The target is a cupin type-2 domain-containing protein from Phycisphaerae bacterium SM23_33.

Target sequence: MTEAAAAEADQHVPGREKGRPRMLCRRYDQGPRLDVAGLNQIVVILDRSETARTEVALNTWRAGLLGPPHKHDQKEQTFFITAGRGWVVVGDEKREVRHGDVVFVPAGVEHQTIAAPEADLQYLLYNAFLSQEKEGHKTFAEHIEKVKAIRRAQADRAAGKGP

Starting minibinder sequence: SEEDELIRKLKRIVEEMIASGADDDDIIKAADLIQMNMMASKDPEKRKIYFQLIAKLLRNLSS

Here is the predicted structure of the unmutated complex.
């Protein structure tokens, strides 16, 4: 009973080229964790570098905070609400969302996520890219660094525009 | 301070918006603006005030 089978499961790199494509299977809460400017946290479940056209992440918005309005011309997004309550604005449409709701965001349409004050809003986000091209964003982490830079610039402008 | 004066102004605006029944678009725009100021603020006590104002606005969004 002393066999230390300390498997290096974390050392296996899913999607690594060994000939045929392989299954990827991960728990939704185990993966690289990206803190985004104090507003939300993303757990990368399926990274863009591992697929032809998709990415999957768990996104958590802190209670009472708003994501900035933004859009993505090269991907569609689907949010599967897993916890909390809030609102999603897609174009000129607004919907209150809660556990069990599924929200589709078309490519090129501005959208914004708003967490209600009472609890964090959490959802699995599934992104489907319209092309296999990976220009600009080869990983979720690269995307998040660009988002963080945008949010820093917005915050700097607000401080410089004070009365 | 200028930040103290800004906070007093924002408190008044938030109260006026709630009392007048501002529509959801205006509520969201105001909350976004207050959040930007919260993120730029270096004073933890003032950040709490901004957050409370955001929460107050969001509780007035329609379902």
């Amino acid at each position: 009973m002393t066999e230390a089978a300390a498997a290096e499961a974390d050392q296996h790199v899913p999607g690594r080229e060994k000939g045929r494509p392989r299954m990827l299977c991960r728990r939704y809460d185990q993966g690289p964790r990206l803190d985004v400017a104090g507003l939300n946290q993303i757990v990368v479940i399926l990274d863009r570098s591992e697929t032809a056209r998709t990415e999957v992440a768990l996104n958590t918005w802190r209670a009472g905070l708003l994501g900035p309005p933004h859009k993505h011309d090269q991907k569609e997004q689907t949010f599967f609400i897993t916890a909390g309550r809030g609102w999603v604005v897609v174009g000129d449409e607004k919907r209150e969302v809660r556990h069990g709701d599924v929200v589709f965001v078309p490519a090129g349409v501005e959208h914004q996520t708003i967490a209600a004050p009472e609890a964090d809003l959490q959802y699995l986000l599934y992104n489907a890219f319209l092309s296999q091209e990976k220009e600009g964003h080869k990983t979720f982490a690269e995307h998040i660094e660009k988002v963080k830079a945008i949010r820093r610039a917005q915050a700097d402008r607000a401080a410089g525009k004070g009365p | 301070s200028e930040e103290d004066e800004l906070i007093r102004k924002l408190k008044r605006i938030v109260e006026e918006m709630i009392a007048s029944g501002a529509d959801d678009d205006d509520i969201i725009k105001a909350a976004d603006l207050i959040q930007m100021n919260m993120m730029a603020s270096k004073d933890p006590e003032k950040r709490k005030i901004y957050f409370q104002l955001i929460a107050k606005l969001l509780r007035n969004l329609s379902s």

All structures here are computed, and every effect on binding is a prediction that no experiment has checked.

The first candidate makes the replacements D25N and M36L in the binder's second helix. Asp25 has no steady contact with the target, and Met36 only grazes the target's Ala158. Predicted affinity rises, and this becomes the working design. Asn25 still has no steady partner, while Leu36 lies against Arg151, Gln154, Ala155 and Ala158 on a target helix. A compact hydrophobic side chain plausibly fits that surface better than flexible methionine, although neither replacement is tested alone.

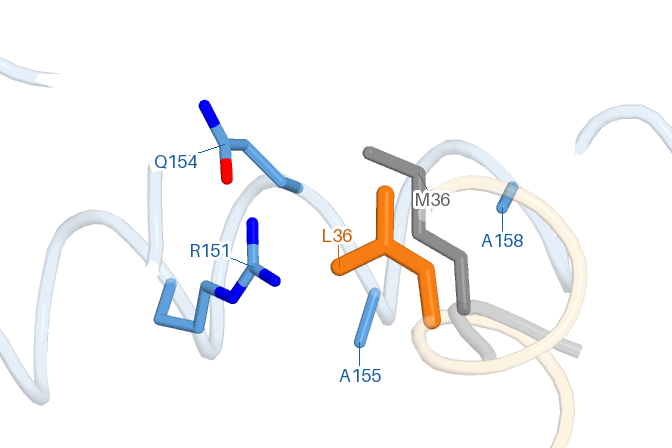
M36L, with the old side chain in gray, the new one in orange, and target residues Arg151, Gln154, Ala155 and Ala158 in blue. Here and below, any dashes link polar atoms that lie close in one sampled model; the description keeps to bonds found in a majority of the models.

One turn along the helix, M39W replaces a methionine that rests on the target's Leu39 and Arg151. This candidate is predicted to bind worse and is set aside. Trp39 touches target Ala37, Arg151 and Ala155 and hydrogen-bonds to the Ala37 backbone, but leaves Leu39. The new bond may not repay the loss of that hydrophobic contact.

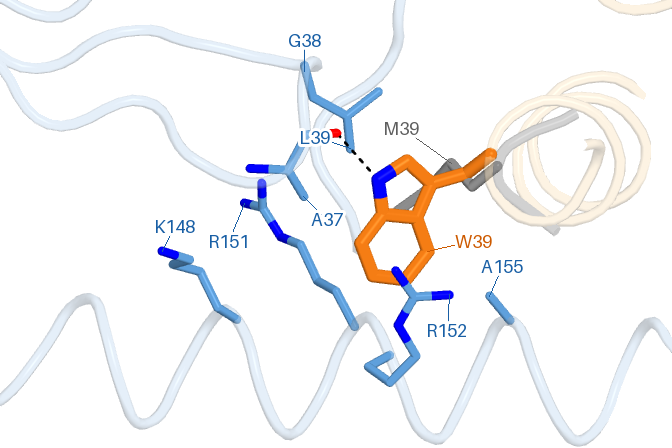
M39W among target residues including Ala37, Leu39, Arg151 and Ala155.

M39I changes the same methionine, now together with L58M in the third helix, where Leu58 sits against the target's Gly64, Ile114 and Pro117. Predicted affinity falls steeply, so the working design stands. Ile39 keeps target Leu39 and trades Arg151 for Ala155 and a backbone hydrogen bond to Arg152. Met58 exchanges target Ile114 for Leu66. Nearby, binder Ala55 loses target Pro117, and binder Arg59 loses its salt bridge to target Glu118. The third helix may be seated less well, but either replacement could be responsible.

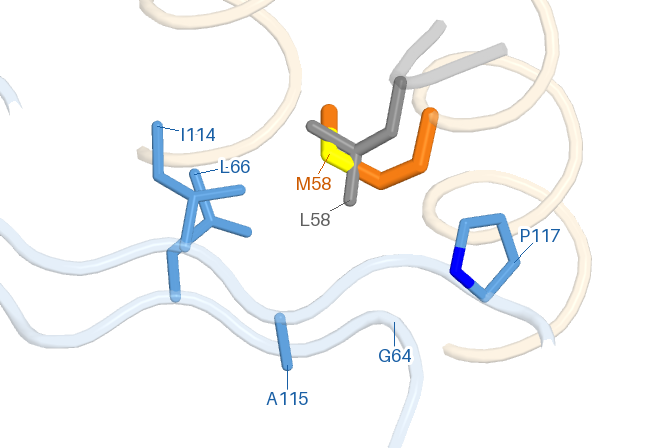
L58M beside target residues Gly64, Leu66, Ile114, Ala115 and Pro117.

The next candidate combines I28L and Q35F in the second helix. Ile28 touches the target's Ile114, while Gln35 lies on target Leu65 and Leu66 and hydrogen-bonds to the Leu66 backbone. It is a far poorer predicted binder and is dropped. No reliable bound arrangement emerges, so its contacts cannot be read. Phenylalanine's side chain cannot supply glutamine's hydrogen bond, which is one possible cause.

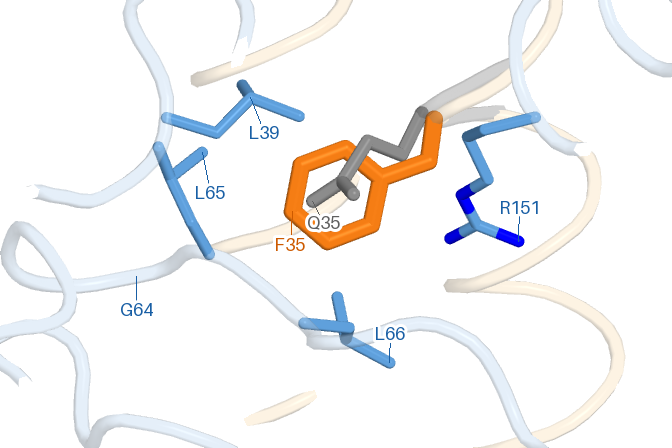
Q35F laid onto the working design's pose, near target Leu39, Leu65 and Leu66.

A31F and Q35L alter that same glutamine and the small alanine a turn before it, which also touches the target's Leu66. The pair is predicted to weaken binding greatly and is not kept. Again the binder cannot be placed with confidence. Leucine is close to glutamine in size but lacks its amide, and a phenyl ring may be too large for the space occupied by the binder's Ala31.

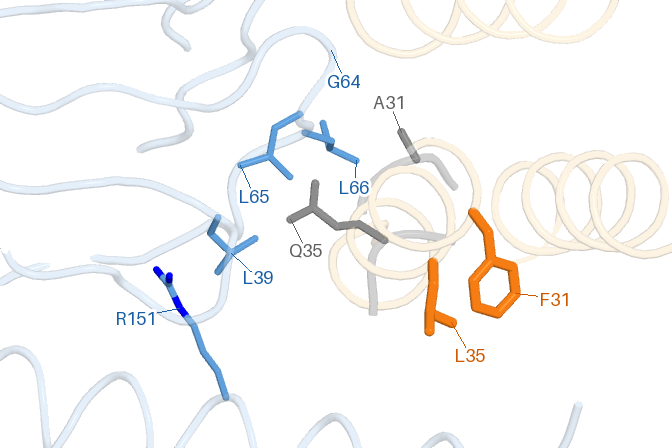
Q35L and A31F with target residues Leu39, Gly64, Leu65, Leu66 and Arg151.

L36Y and L61D replace two binder leucines: Leu36, which lies along the target helix from Arg151 to Ala158, and Leu61, which meets target Trp87 from the binder's terminal loop. Predicted affinity falls sharply, and both leucines stay. There is no dependable model of this complex. Placing a carboxylate against tryptophan probably sacrifices hydrophobic burial, and tyrosine may crowd the target helix.

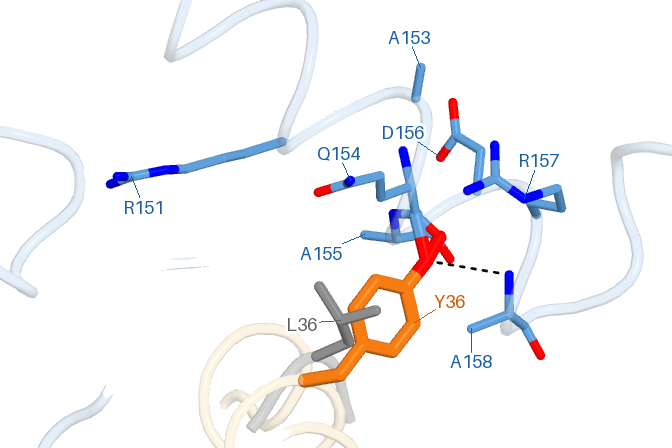
L36Y beside target residues including Arg151, Gln154, Ala155 and Ala158.

Q35R and N37D introduce charges into the second helix. Gln35 holds the backbone of target Leu66, whereas Asn37 only brushes target Ala158 and Ala159. The candidate is predicted to bind worse and is discarded. Arg35 preserves the backbone hydrogen bond, and Asp37 remains peripheral. Binder Ala40 gains contact with target Ala158 and Ala159, but binder Asp32 loses its hydrogen bond to target Gln112, and binder Leu36 leaves target Ala155. Accommodating the longer arginine may shift the helix, though the aspartate could also contribute.

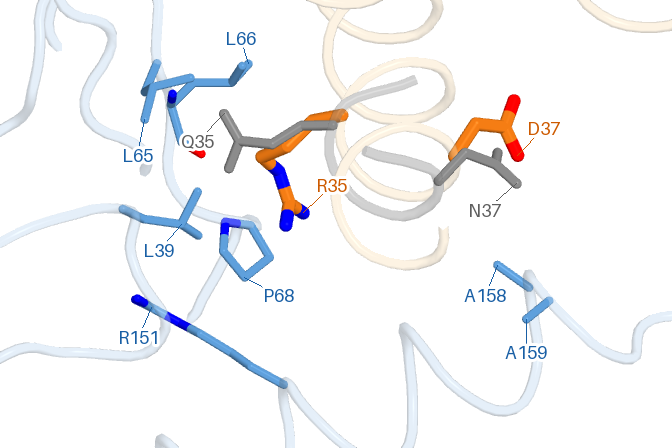
Q35R and N37D with target residues including Leu39, Leu66, Ala158 and Ala159.

L6I changes a first-helix leucine that scarcely reaches the target's Pro163, and L61A shortens the leucine resting on target Trp87. Together they are predicted to destabilize the complex severely, and neither is retained. Ile6 touches target Gly162, but Ala61 merely skims target Lys94, and the backbone of binder Ser62 loses its hydrogen bonds to target Trp87 and Lys94. This suggests that Leu61 both covers the tryptophan and positions the neighboring backbone.

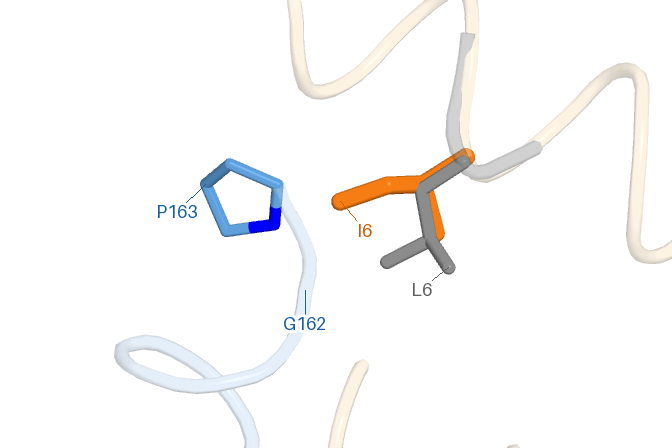
L6I near target residues Gly162 and Pro163.

L58R, made alone, replaces the leucine lying against the target's Gly64, Ile114 and Pro117. The candidate is predicted to bind far worse and is rejected. It yields no trustworthy binding geometry, but here the loss belongs to a single replacement. Arginine probably fails because it brings a long, charged side chain into a largely nonpolar patch, where shedding its water is costly.

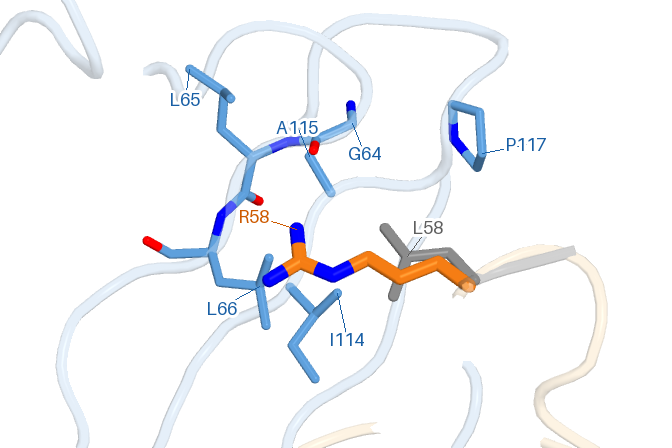
L58R laid onto the working design's pose, near target Gly64, Leu66, Ile114 and Pro117.

M38W and M39Q change adjacent methionines in the second helix. Met38 has only glancing contact with the target's Leu39 and Leu65, while Met39 rests on target Leu39 and Arg151. Predicted affinity is about the same, so the working design is unchanged. Trp38 settles against target Leu39, Arg62 and Leu65, and Gln39 keeps Leu39 but gives up Arg151. Added packing at one position may offset a loss at the other.

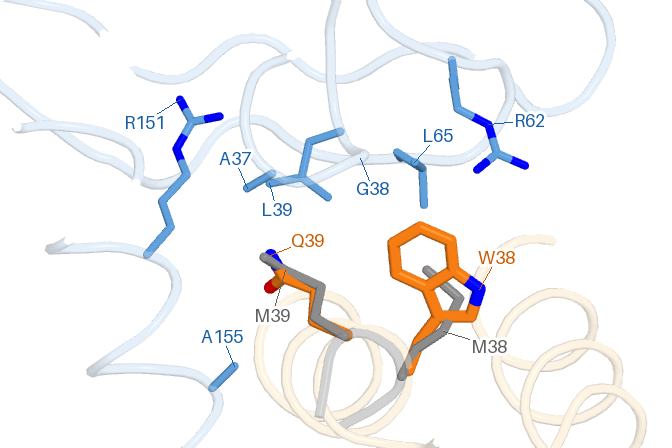
M39Q and M38W among target residues including Leu39, Arg62, Leu65 and Arg151.

In the third helix, A55K lengthens an alanine that touches the target's Pro117. It is predicted to strengthen binding and joins the working design. Lys55 touches the same proline, while binder Phe51 loses target Ala63 and binder Arg59 loses its salt bridge to target Glu118. These contacts do not explain the gain. Lysine's methylene groups might cover the proline more fully while leaving its charge in water.

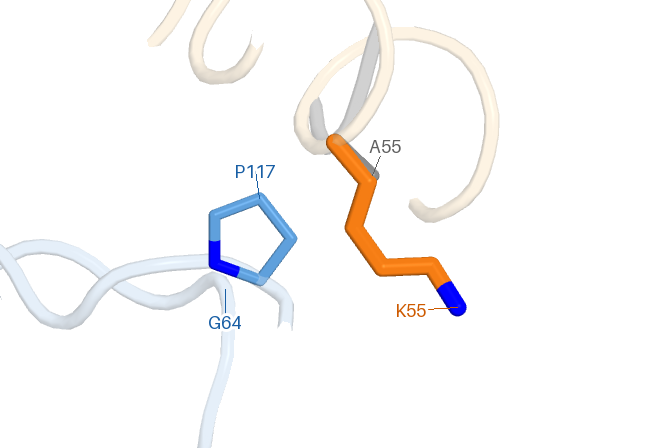
A55K beside target residues Gly64 and Pro117.

A31M and K55I follow, replacing the alanine on target Leu66 and the new lysine on target Pro117. The result is a much poorer predicted binder, and it is not carried forward. Both positions keep their partners, and Ile55 adds target Gly64. However, binder Leu58 moves from target Ile114 toward Trp87 and Ala116, and binder Ser62 loses its backbone hydrogen bond to Trp87. Extra bulk at position 31 may displace the binder, consistent with the A31F candidate, but isoleucine's share is unknown.

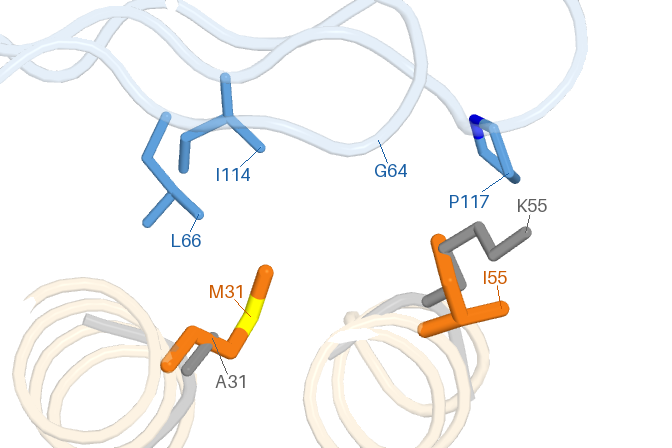
K55I and A31M with target residues Gly64, Leu66, Ile114 and Pro117.

A40T alters a second-helix alanine touching the target's Ala155 and Ala159, and F51H alters a third-helix phenylalanine lying on target Gly64 and Leu65. The pair is predicted to stabilize the complex, and both enter the working design. Thr40 keeps the alanine's partners. His51 stays on Leu65 and hydrogen-bonds to the backbone of target Ala63, while binder Gln35 and Lys55 pick up target Leu65 and Gly64, respectively. Histidine may suit this target loop because it offers both a flat ring for packing and a polar nitrogen for exposed backbone.

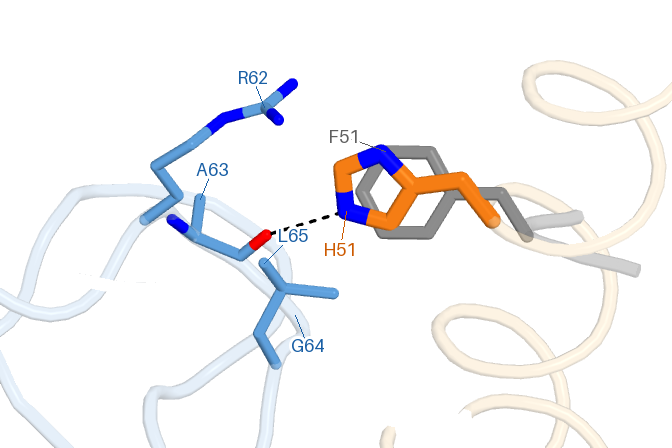
F51H beside target residues Arg62, Ala63, Gly64 and Leu65.

D24R reverses the charge of a second-helix aspartate that forms a salt bridge with the target's Lys94. It comes with Q35I, at the glutamine that touches target Leu39, Leu65 and Leu66. Predicted affinity falls a long way, and the candidate is abandoned. Its placement on the target is uncertain. Arginine would be expected to repel the lysine, and isoleucine's side chain cannot bond to the Leu66 backbone, so either could account for the result.

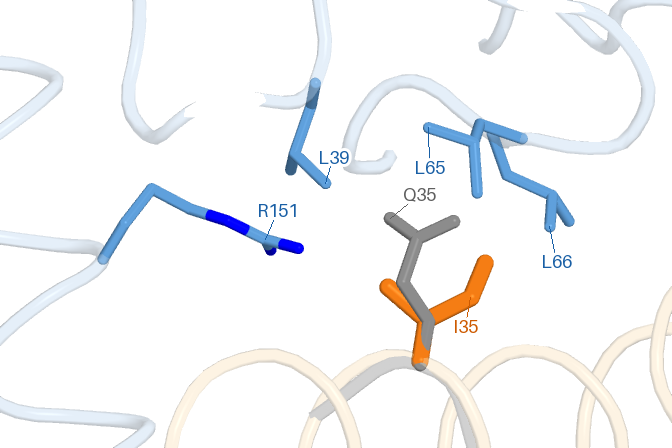
Q35I laid onto the working design's pose, near target Leu39, Leu65, Leu66 and Arg151.

D4E in the first helix and P44E in the third replace residues with no lasting target contact. Predicted binding is essentially unchanged, and neither is adopted. The glutamates find no steady partners either, which probably explains why they matter so little.

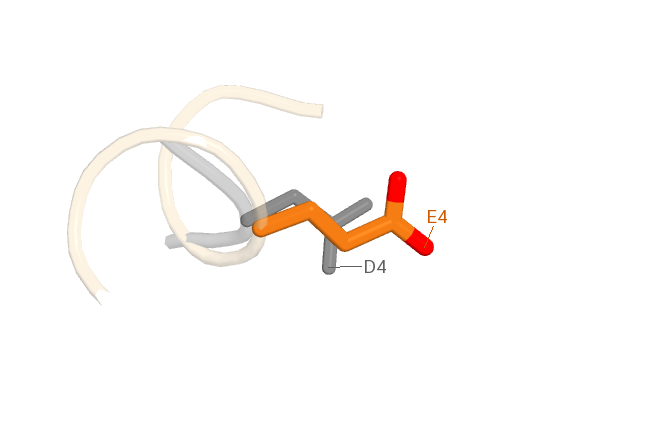
D4E, with no target residue close enough to be drawn.

R47K exchanges one positive side chain for another at a third-helix position that does not steadily touch the target. The candidate is predicted to bind about as well, and the working design keeps arginine. Lys47 also stays free of the target. Elsewhere, binder Leu36 gains target Arg151 and binder Gln35 loses target Leu39, apparently with little net effect.

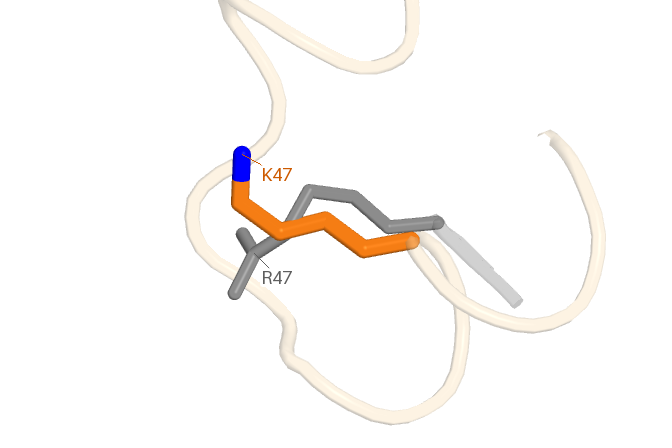
R47K, with no target residue near enough to show.

T40A restores alanine where threonine touches the target's Ala155 and Ala159, and Q52E changes a third-helix glutamine with no steady target partner. Predicted affinity holds roughly level, so the working design stays. Ala40 touches only Ala155, Glu52 remains unengaged, and binder Lys55 loses target Gly64. This hints that His51 supplied most of the earlier gain from A40T and F51H, although Q52E prevents a clean comparison.

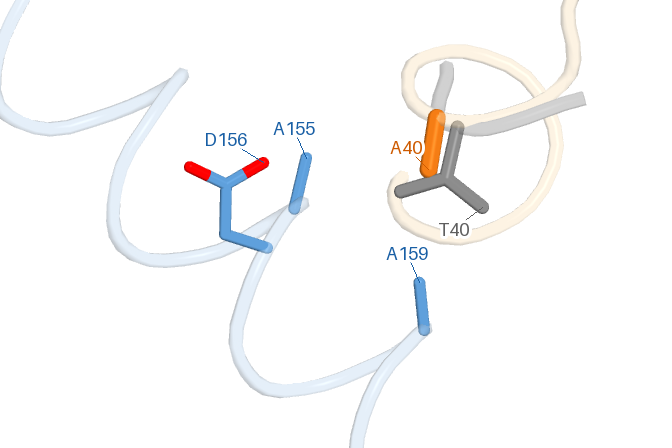
T40A beside target residues Ala155, Asp156 and Ala159.

The best design overall carries D25N, M36L, A40T, F51H and A55K. It is predicted to bind far better than the starting design, and its interface is modeled with confidence.

Final sequence: SEEDELIRKLKRIVEEMIASGADDNDIIKAADLIQLNMMTSKDPEKRKIYHQLIKKLLRNLSS

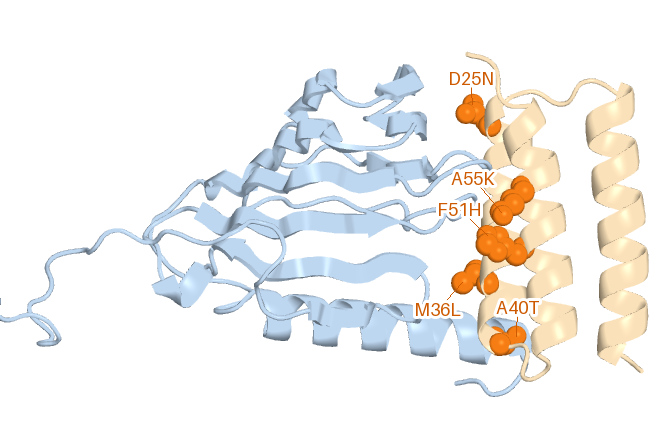
The whole final complex, with the target in pale blue, the binder in pale orange and the side chains that differ from the start as orange spheres.

For this target, the predictions favor an interface carried by the binder's second and third helices and terminal loop. On the second helix, they favor acidic Asp24 opposite target Lys94, hydrophobic Ile28 on target Ile114, small Ala31 against target Leu66, and Gln35 hydrogen-bonding to that leucine's backbone. Flexible Met39 spans target Leu39 and Arg151, and a small residue at binder position 40 faces target Ala155. Leucine is a reasonable choice at position 36, though its packing varies between models.

Farther along the binder, the predictions favor a polar ring, His51, by the backbone of target Ala63, and the long side chains of Lys55 and Arg59 over target Pro117. Nonpolar Leu58 fills the patch formed by target Gly64, Ile114 and Pro117. Binder Leu61 covers target Trp87, beside the backbone hydrogen bonds made by binder Ser62.

The clearest things to avoid are arginine at binder position 58 and tryptophan at 39, each tested alone. Paired replacements also argue, less directly, against enlarging the binder's Ala31, making Gln35 hydrophobic, reversing the charge of Asp24, and shortening or charging Leu61.